A minibinder against a DUF4440 domain-containing protein from Dasania

The starting design was a helical minibinder of 79 residues, lying mainly against the strands of a DUF4440 domain-containing protein from Dasania.

Target sequence: MSAANADSKTVDIKGGASDKALQAFKQAIRKKYDLKERAFKENDVMGLVDGFYAKNALLVEEKKVVNGYEQVVKMYEELVPGAKSVGIQSNYTYLSKEGSVGYDYTTFHVSLVDGNEFDLKLLFIWEKINGEWFCISDMYIPGKF

Starting binder sequence: SDDDDDEAAEAFRELLFDKLMEKGLQGISKEDMLEVLREMDDLFDDPEEFQEKVGGSPEERAELREVLREMIAHVEERL

A model of the two together, with the target as the first chain:
């Protein structure tokens, strides 16, 4: 398990979920990120979407939204050919008091097939749906935490 | 201009990022998330503050508000 599992970062849980619930959430979404990292490396568009995003997920782009399964798949079909790999690091993880909604602020390290590399800050908003975590929305800005 | 358009969209997302992160330190719920989104929506009714914090043209402002309104609706449907 990565060192980012809150050992070097303090998560302030003032009236939030229990530490046990937070750690379980962190572990569950880490598995989702591991699969996403592998899917990028293997150019597996369906692996970037299936089991990660809720069916009606809303992804916030610079000037528009991408909403729903078909649009999300099309977006990743356009991104994948240029991407060589992505490394995903959780930086700040918050879980709601009820344990049903979570926020994960991450740093994506992106390597392109043309040799360029850059970092993005991504916020993933997670919801527990029928016992499984799905991303219901995400957004990004340039930079790293 | 095209460069100014990108700057406003980025500034808007940075402001939203910061507000959600601050609320998350308190154990955020869907209701808290919606509160943040609605505070962001209220900013569009204060042109001076919007221009100071976000910038952009009237056309960009309308586009960004539409994005925000879609986010609000998305969260409301899940409550």

In the binder's first helix, Phe17, Leu20 and Met21 covered a patch that included the target's Tyr105, Leu123 and Met139. Binder Ile28, in the following loop, and Met33, in the second helix, rested on target Tyr103. The fourth helix ran past the target's Val60 and Val65, and binder Lys30 and Arg78 both formed salt bridges with target Glu127. All structures and changes in binding described here were computed, and none was checked by experiment. Each candidate was made from, and compared with, the best design so far, called the baseline.

1. L20A was predicted to bind worse. The leucine had packed against target Leu123, whereas alanine made only a backbone hydrogen bond to target Tyr105. A methyl group was probably too short to cover this nonpolar surface, and the leucine was retained.

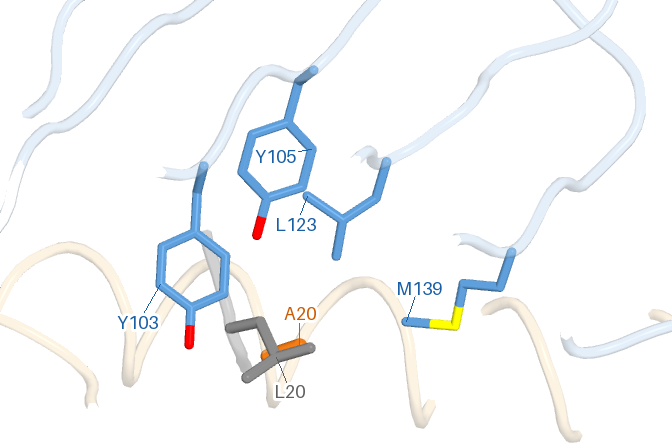
L20A is shown with target Tyr103, Tyr105, Leu123 and Met139, with the old side chain in gray, the new one in orange and target residues in blue. Only one of the repeated predictions is pictured each time, with dashes for its possible hydrogen bonds; only those that persist from model to model count as bonds in the text.

2. With L20F, predicted affinity was essentially unchanged. Phenylalanine kept the contact with target Leu123, reached Met139 and hydrogen-bonded through its backbone to Tyr105, while binder Lys30 left target Val101. The site apparently accepted a larger hydrophobic group without rewarding it, so the baseline stood.

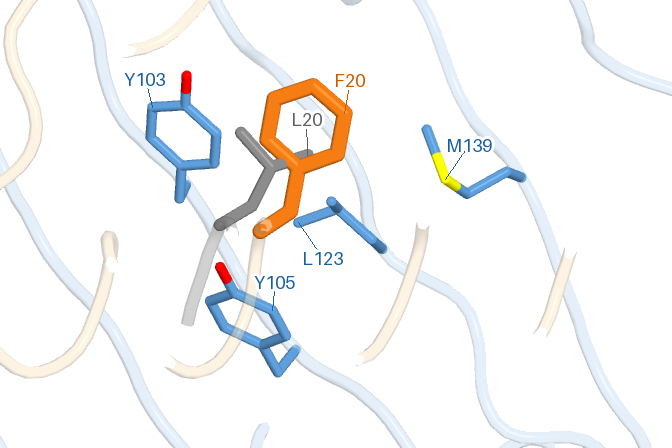
L20F is shown beside target Tyr105, Leu123 and Met139.

3. R13F was predicted to bind about as well as the baseline and was not adopted. In the first helix, arginine had lain against target Glu62 and Met139 and hydrogen-bonded to the backbone of Tyr140. Phenylalanine exchanged these interactions for packing on target Val60, which may have compensated for them.

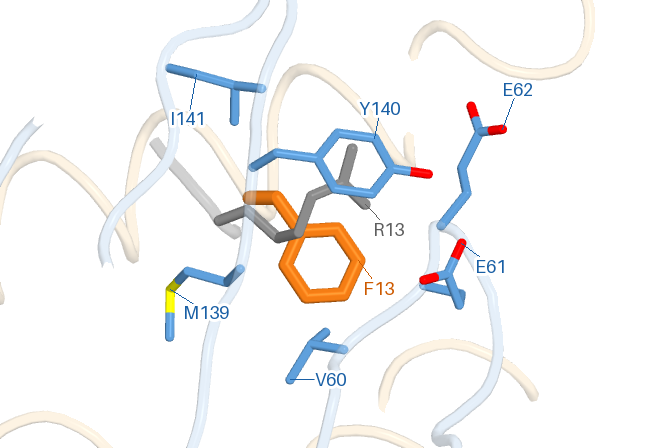
R13F is shown among target Val60, Glu62, Met139 and Tyr140.

4. The L25I+R78K candidate was predicted to bind more weakly and was set aside. Binder residue 25 shifted from target Tyr94 to Tyr92. Lys78 touched target Asn56, giving up the arginine's packing on Ile136 and salt bridge with Glu127. Although lysine preserves the charge, its shorter reach may have mattered; neither substitution was tested alone.

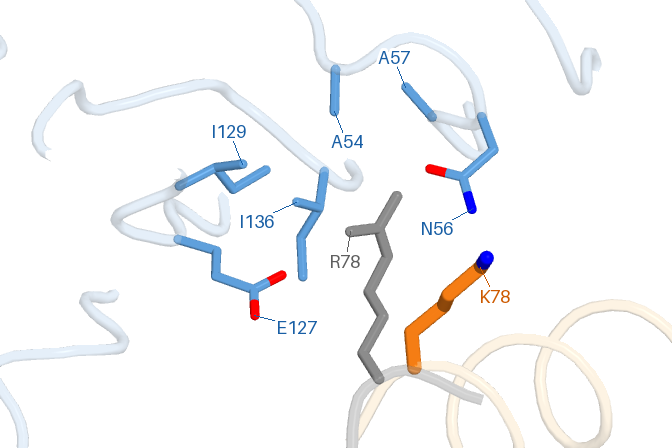
R78K is shown with target Asn56, Glu127 and Ile136.

5. D6E+G24W was expected to reduce affinity and was not kept. Near the binder's N-terminus, Glu6 lost the salt bridge that aspartate had made with target Lys63. Gly24 had only grazed target Tyr94, whereas tryptophan packed on Tyr105, and binder Leu20 lost contact with target Leu123. The bulky ring may have disturbed nearby packing, but the two effects could not be separated.

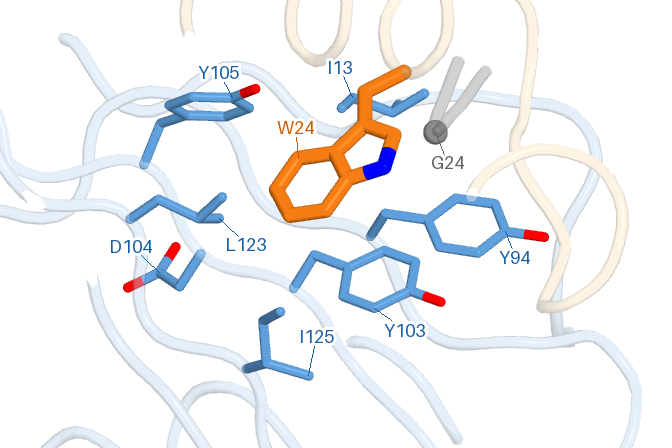
G24W is shown near target Tyr94, Tyr103 and Tyr105.

6. I28A was predicted to bind far better and became the baseline. Both isoleucine and alanine packed on target Tyr103 from the loop after the first helix, and the salt bridge between binder Asp6 and target Lys63 disappeared. These contacts did not explain the gain, though a smaller side chain may have let the loop settle more comfortably against the tyrosine.

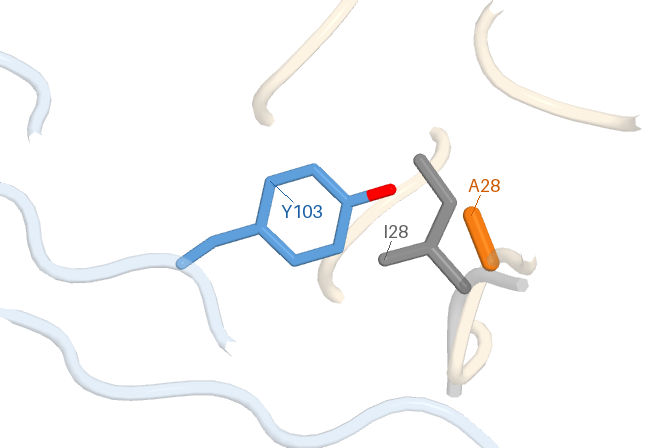
I28A is shown against target Tyr103.

7. L20E+A28W was far less likely to bind, by the model, and was discarded. Leu20 and Ala28 had contacted target Leu123 and Tyr103, respectively, but this candidate could not be placed reliably on the target. A carboxylate on a hydrophobic patch, or a large ring where a methyl group had sufficed, could each have been responsible.

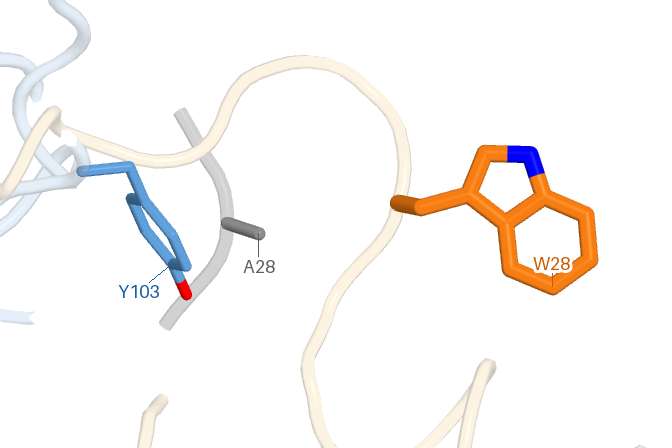
A28W is shown beside target Tyr103, with the variant laid onto the earlier design's pose.

8. Predicted affinity decreased sharply with V67F, so valine remained. In the fourth helix, it had packed on target Lys63 and Lys64, and phenylalanine added Val60 and Val65. Elsewhere, however, binder Met33 left target Tyr103 and binder His74 left target Ala57. The ring may have wedged the helix out of position despite touching more of the target.

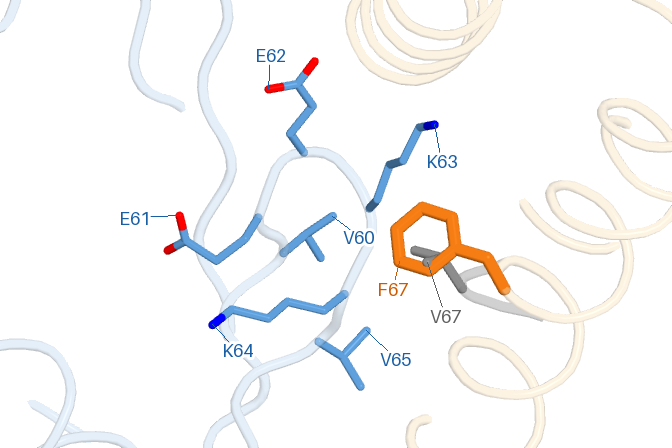
V67F is shown with target Val60, Lys63, Lys64 and Val65.

9. K30A was predicted to bind worse and was not carried forward. This second-helix lysine had packed on target Val101 and paired with Glu127, while alanine offered only a backbone hydrogen bond to Tyr103. Lysine probably suited the site because it combines a nonpolar stem with a positive tip.

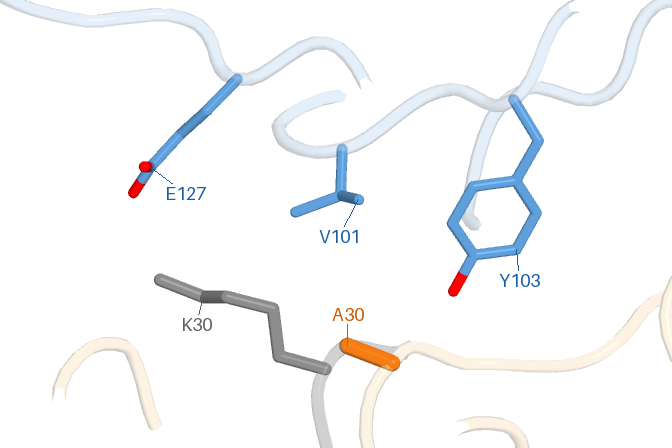
K30A is shown with target Val101, Tyr103 and Glu127.

10. E63M was expected to reduce affinity, leaving the baseline in place. Binder Glu63, in the fourth helix, had scarcely reached target Lys63. Methionine packed against that lysine, which also regained its salt bridge with binder Asp6. The added contacts offered no clear reason for the decline.

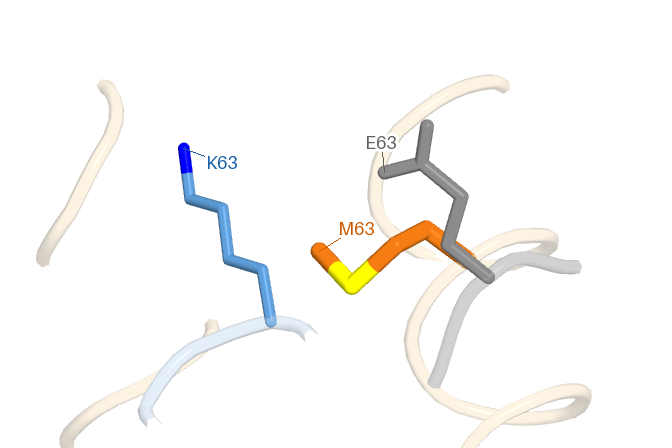
E63M in the binder is shown next to target Lys63.

11. F17M+E70S was predicted to bind more tightly and became the baseline. Met17 preserved the backbone hydrogen bond to target Tyr105 and the packing on Tyr105, Lys121, Leu123, Met139 and Ile141, while trading Leu122 and Phe145 for Tyr140. Ser70, like the glutamate before it, touched target Val65. A flexible methionine may have fitted the patch better, or removing a charge beside valine may have helped; neither could be credited alone.

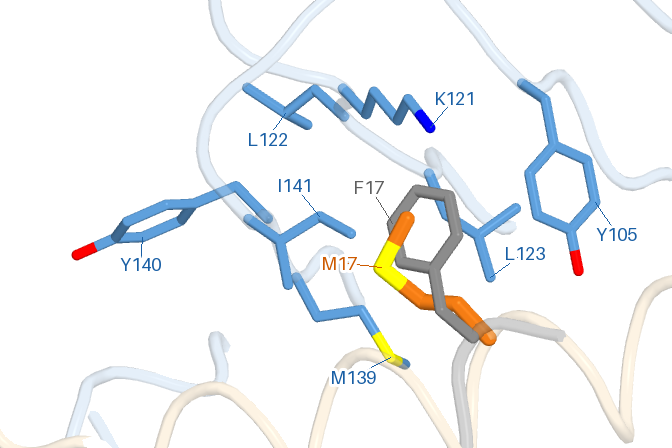
F17M is shown among target Tyr105, Lys121, Leu123, Met139, Tyr140 and Ile141.

12. E63K+L64Q left predicted affinity about the same and was not adopted. The original fourth-helix residues had only brushed target Lys63 and Glu62, and their replacements made no persistent contact. Tolerance of a charge reversal suggested that the earlier decline with methionine had not simply reflected the loss of a negative charge.

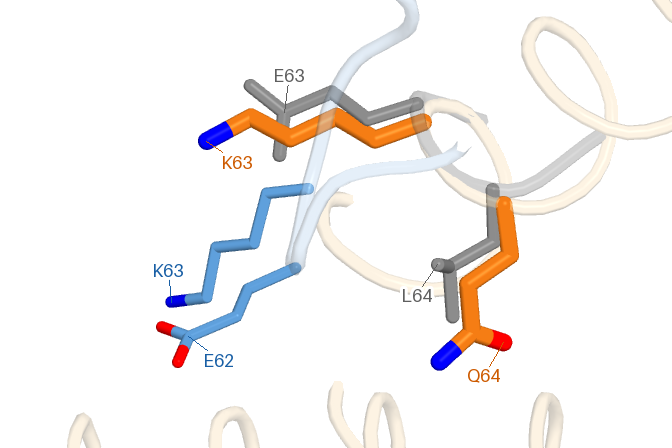
E63K+L64Q is shown near target Glu62 and Lys63.

13. L20D was predicted to bind far more weakly and was dropped. In this baseline Leu20 packed on target Tyr103, but with aspartate the binder adopted a different pose, in which residue 20 was in marginal contact with target Asn56. Burying a charge on the original patch was probably too costly. Together with the alanine, phenylalanine and glutamate candidates, this pointed to a preference for a sizeable hydrophobic residue.

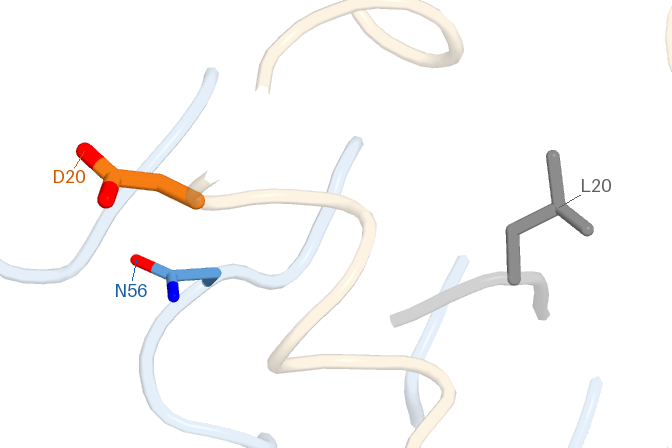
L20D is shown near target Asn56, with the old binder laid onto the new pose.

14. D4R+E10Y was expected to have little effect on affinity, and the baseline was retained. Binder residue 4 had no lasting contact with the target in either form. In the first helix, Tyr10 packed on target Ile141 and Pro142 just as glutamate had, suggesting that an aromatic ring added little there.

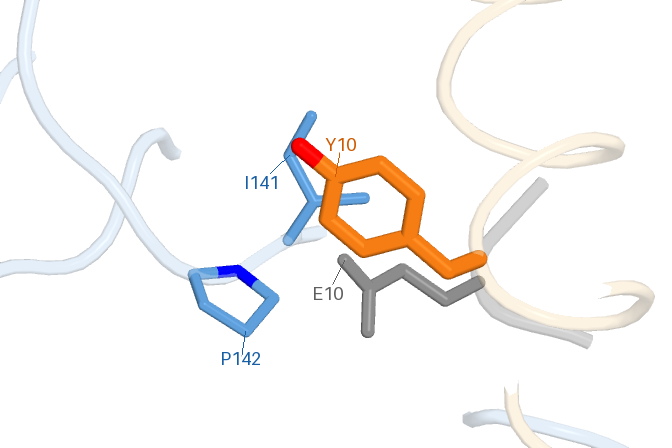
E10Y is shown against target Ile141 and Pro142.

15. With E60K, predicted affinity decreased greatly, and glutamate was kept. In the baseline, this fourth-helix residue formed a salt bridge with target Lys63. Lysine made no stable contact, and binder Val67 also lost its packing on target Lys63 and Lys64. Replacing attraction with repulsion probably pushed the helix and this basic loop apart.

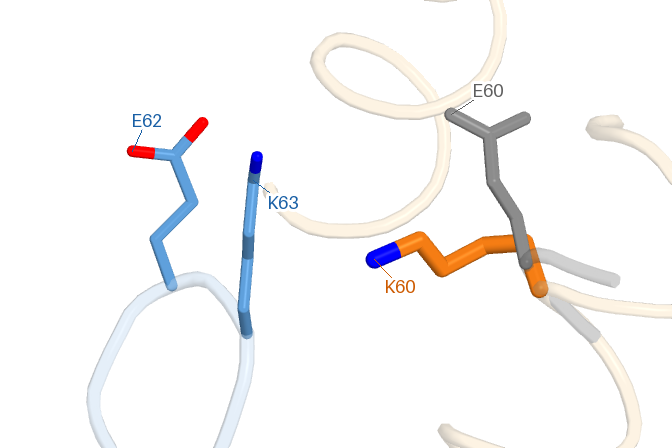
E60K is shown near target Glu62 and Lys63.

16. G24A+S29T was predicted to bind better and became the baseline. Ala24 packed on target Tyr94 and Tyr103, where glycine had hardly touched Tyr94. Thr29, like serine, only skimmed target Ser96, Glu98 and Tyr103. In the same loop, the backbone of binder Gly27 gained a hydrogen bond to the backbone of target Lys97, and that of Ala28 gained one to target Tyr103. Alanine may have filled a small gap and steadied the helix, although its contribution was not isolated.

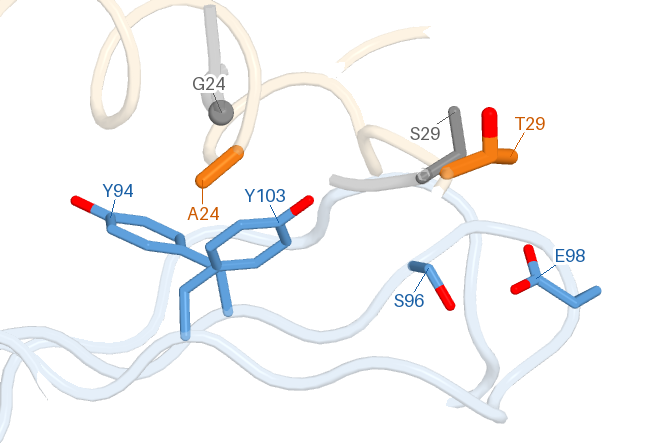
G24A+S29T is shown with target Tyr94, Ser96, Glu98 and Tyr103.

The best design overall carried F17M+G24A+I28A+S29T+E70S. It was predicted to bind far better than the starting design, and its interface was modelled with confidence.

Final binder sequence: SDDDDDEAAEAFRELLMDKLMEKALQGATKEDMLEVLREMDDLFDDPEEFQEKVGGSPEERAELREVLRSMIAHVEERL

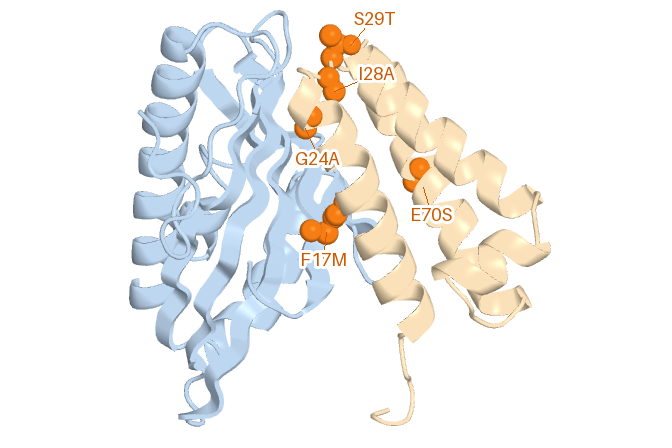
The final complex is shown with the target in pale blue, the binder in pale orange and the side chains that differ from the start as orange spheres.

The predictions favored a binder that covers the target's Tyr105, Leu123 and Met139 region with hydrophobic side chains: methionine at binder position 17, leucine or phenylalanine at 20, and the unvaried Met21. Beside target Tyr94 and Tyr103 they favored small residues, with alanine at 28 the clearest case and alanine at 24 supported only as part of a pair. Around this core, they favored complementary charges, with binder Lys30, and less certainly Arg78, facing target Glu127, and binder Glu60 facing target Lys63. A compact valine suited binder position 67, while positions 10 and 13 tolerated aromatic rings without benefit. The changes to avoid, by the model, were an acidic or very small residue at 20, alanine at 30, lysine at 60, methionine at 63, phenylalanine at 67 and possibly tryptophan at 24 or 28.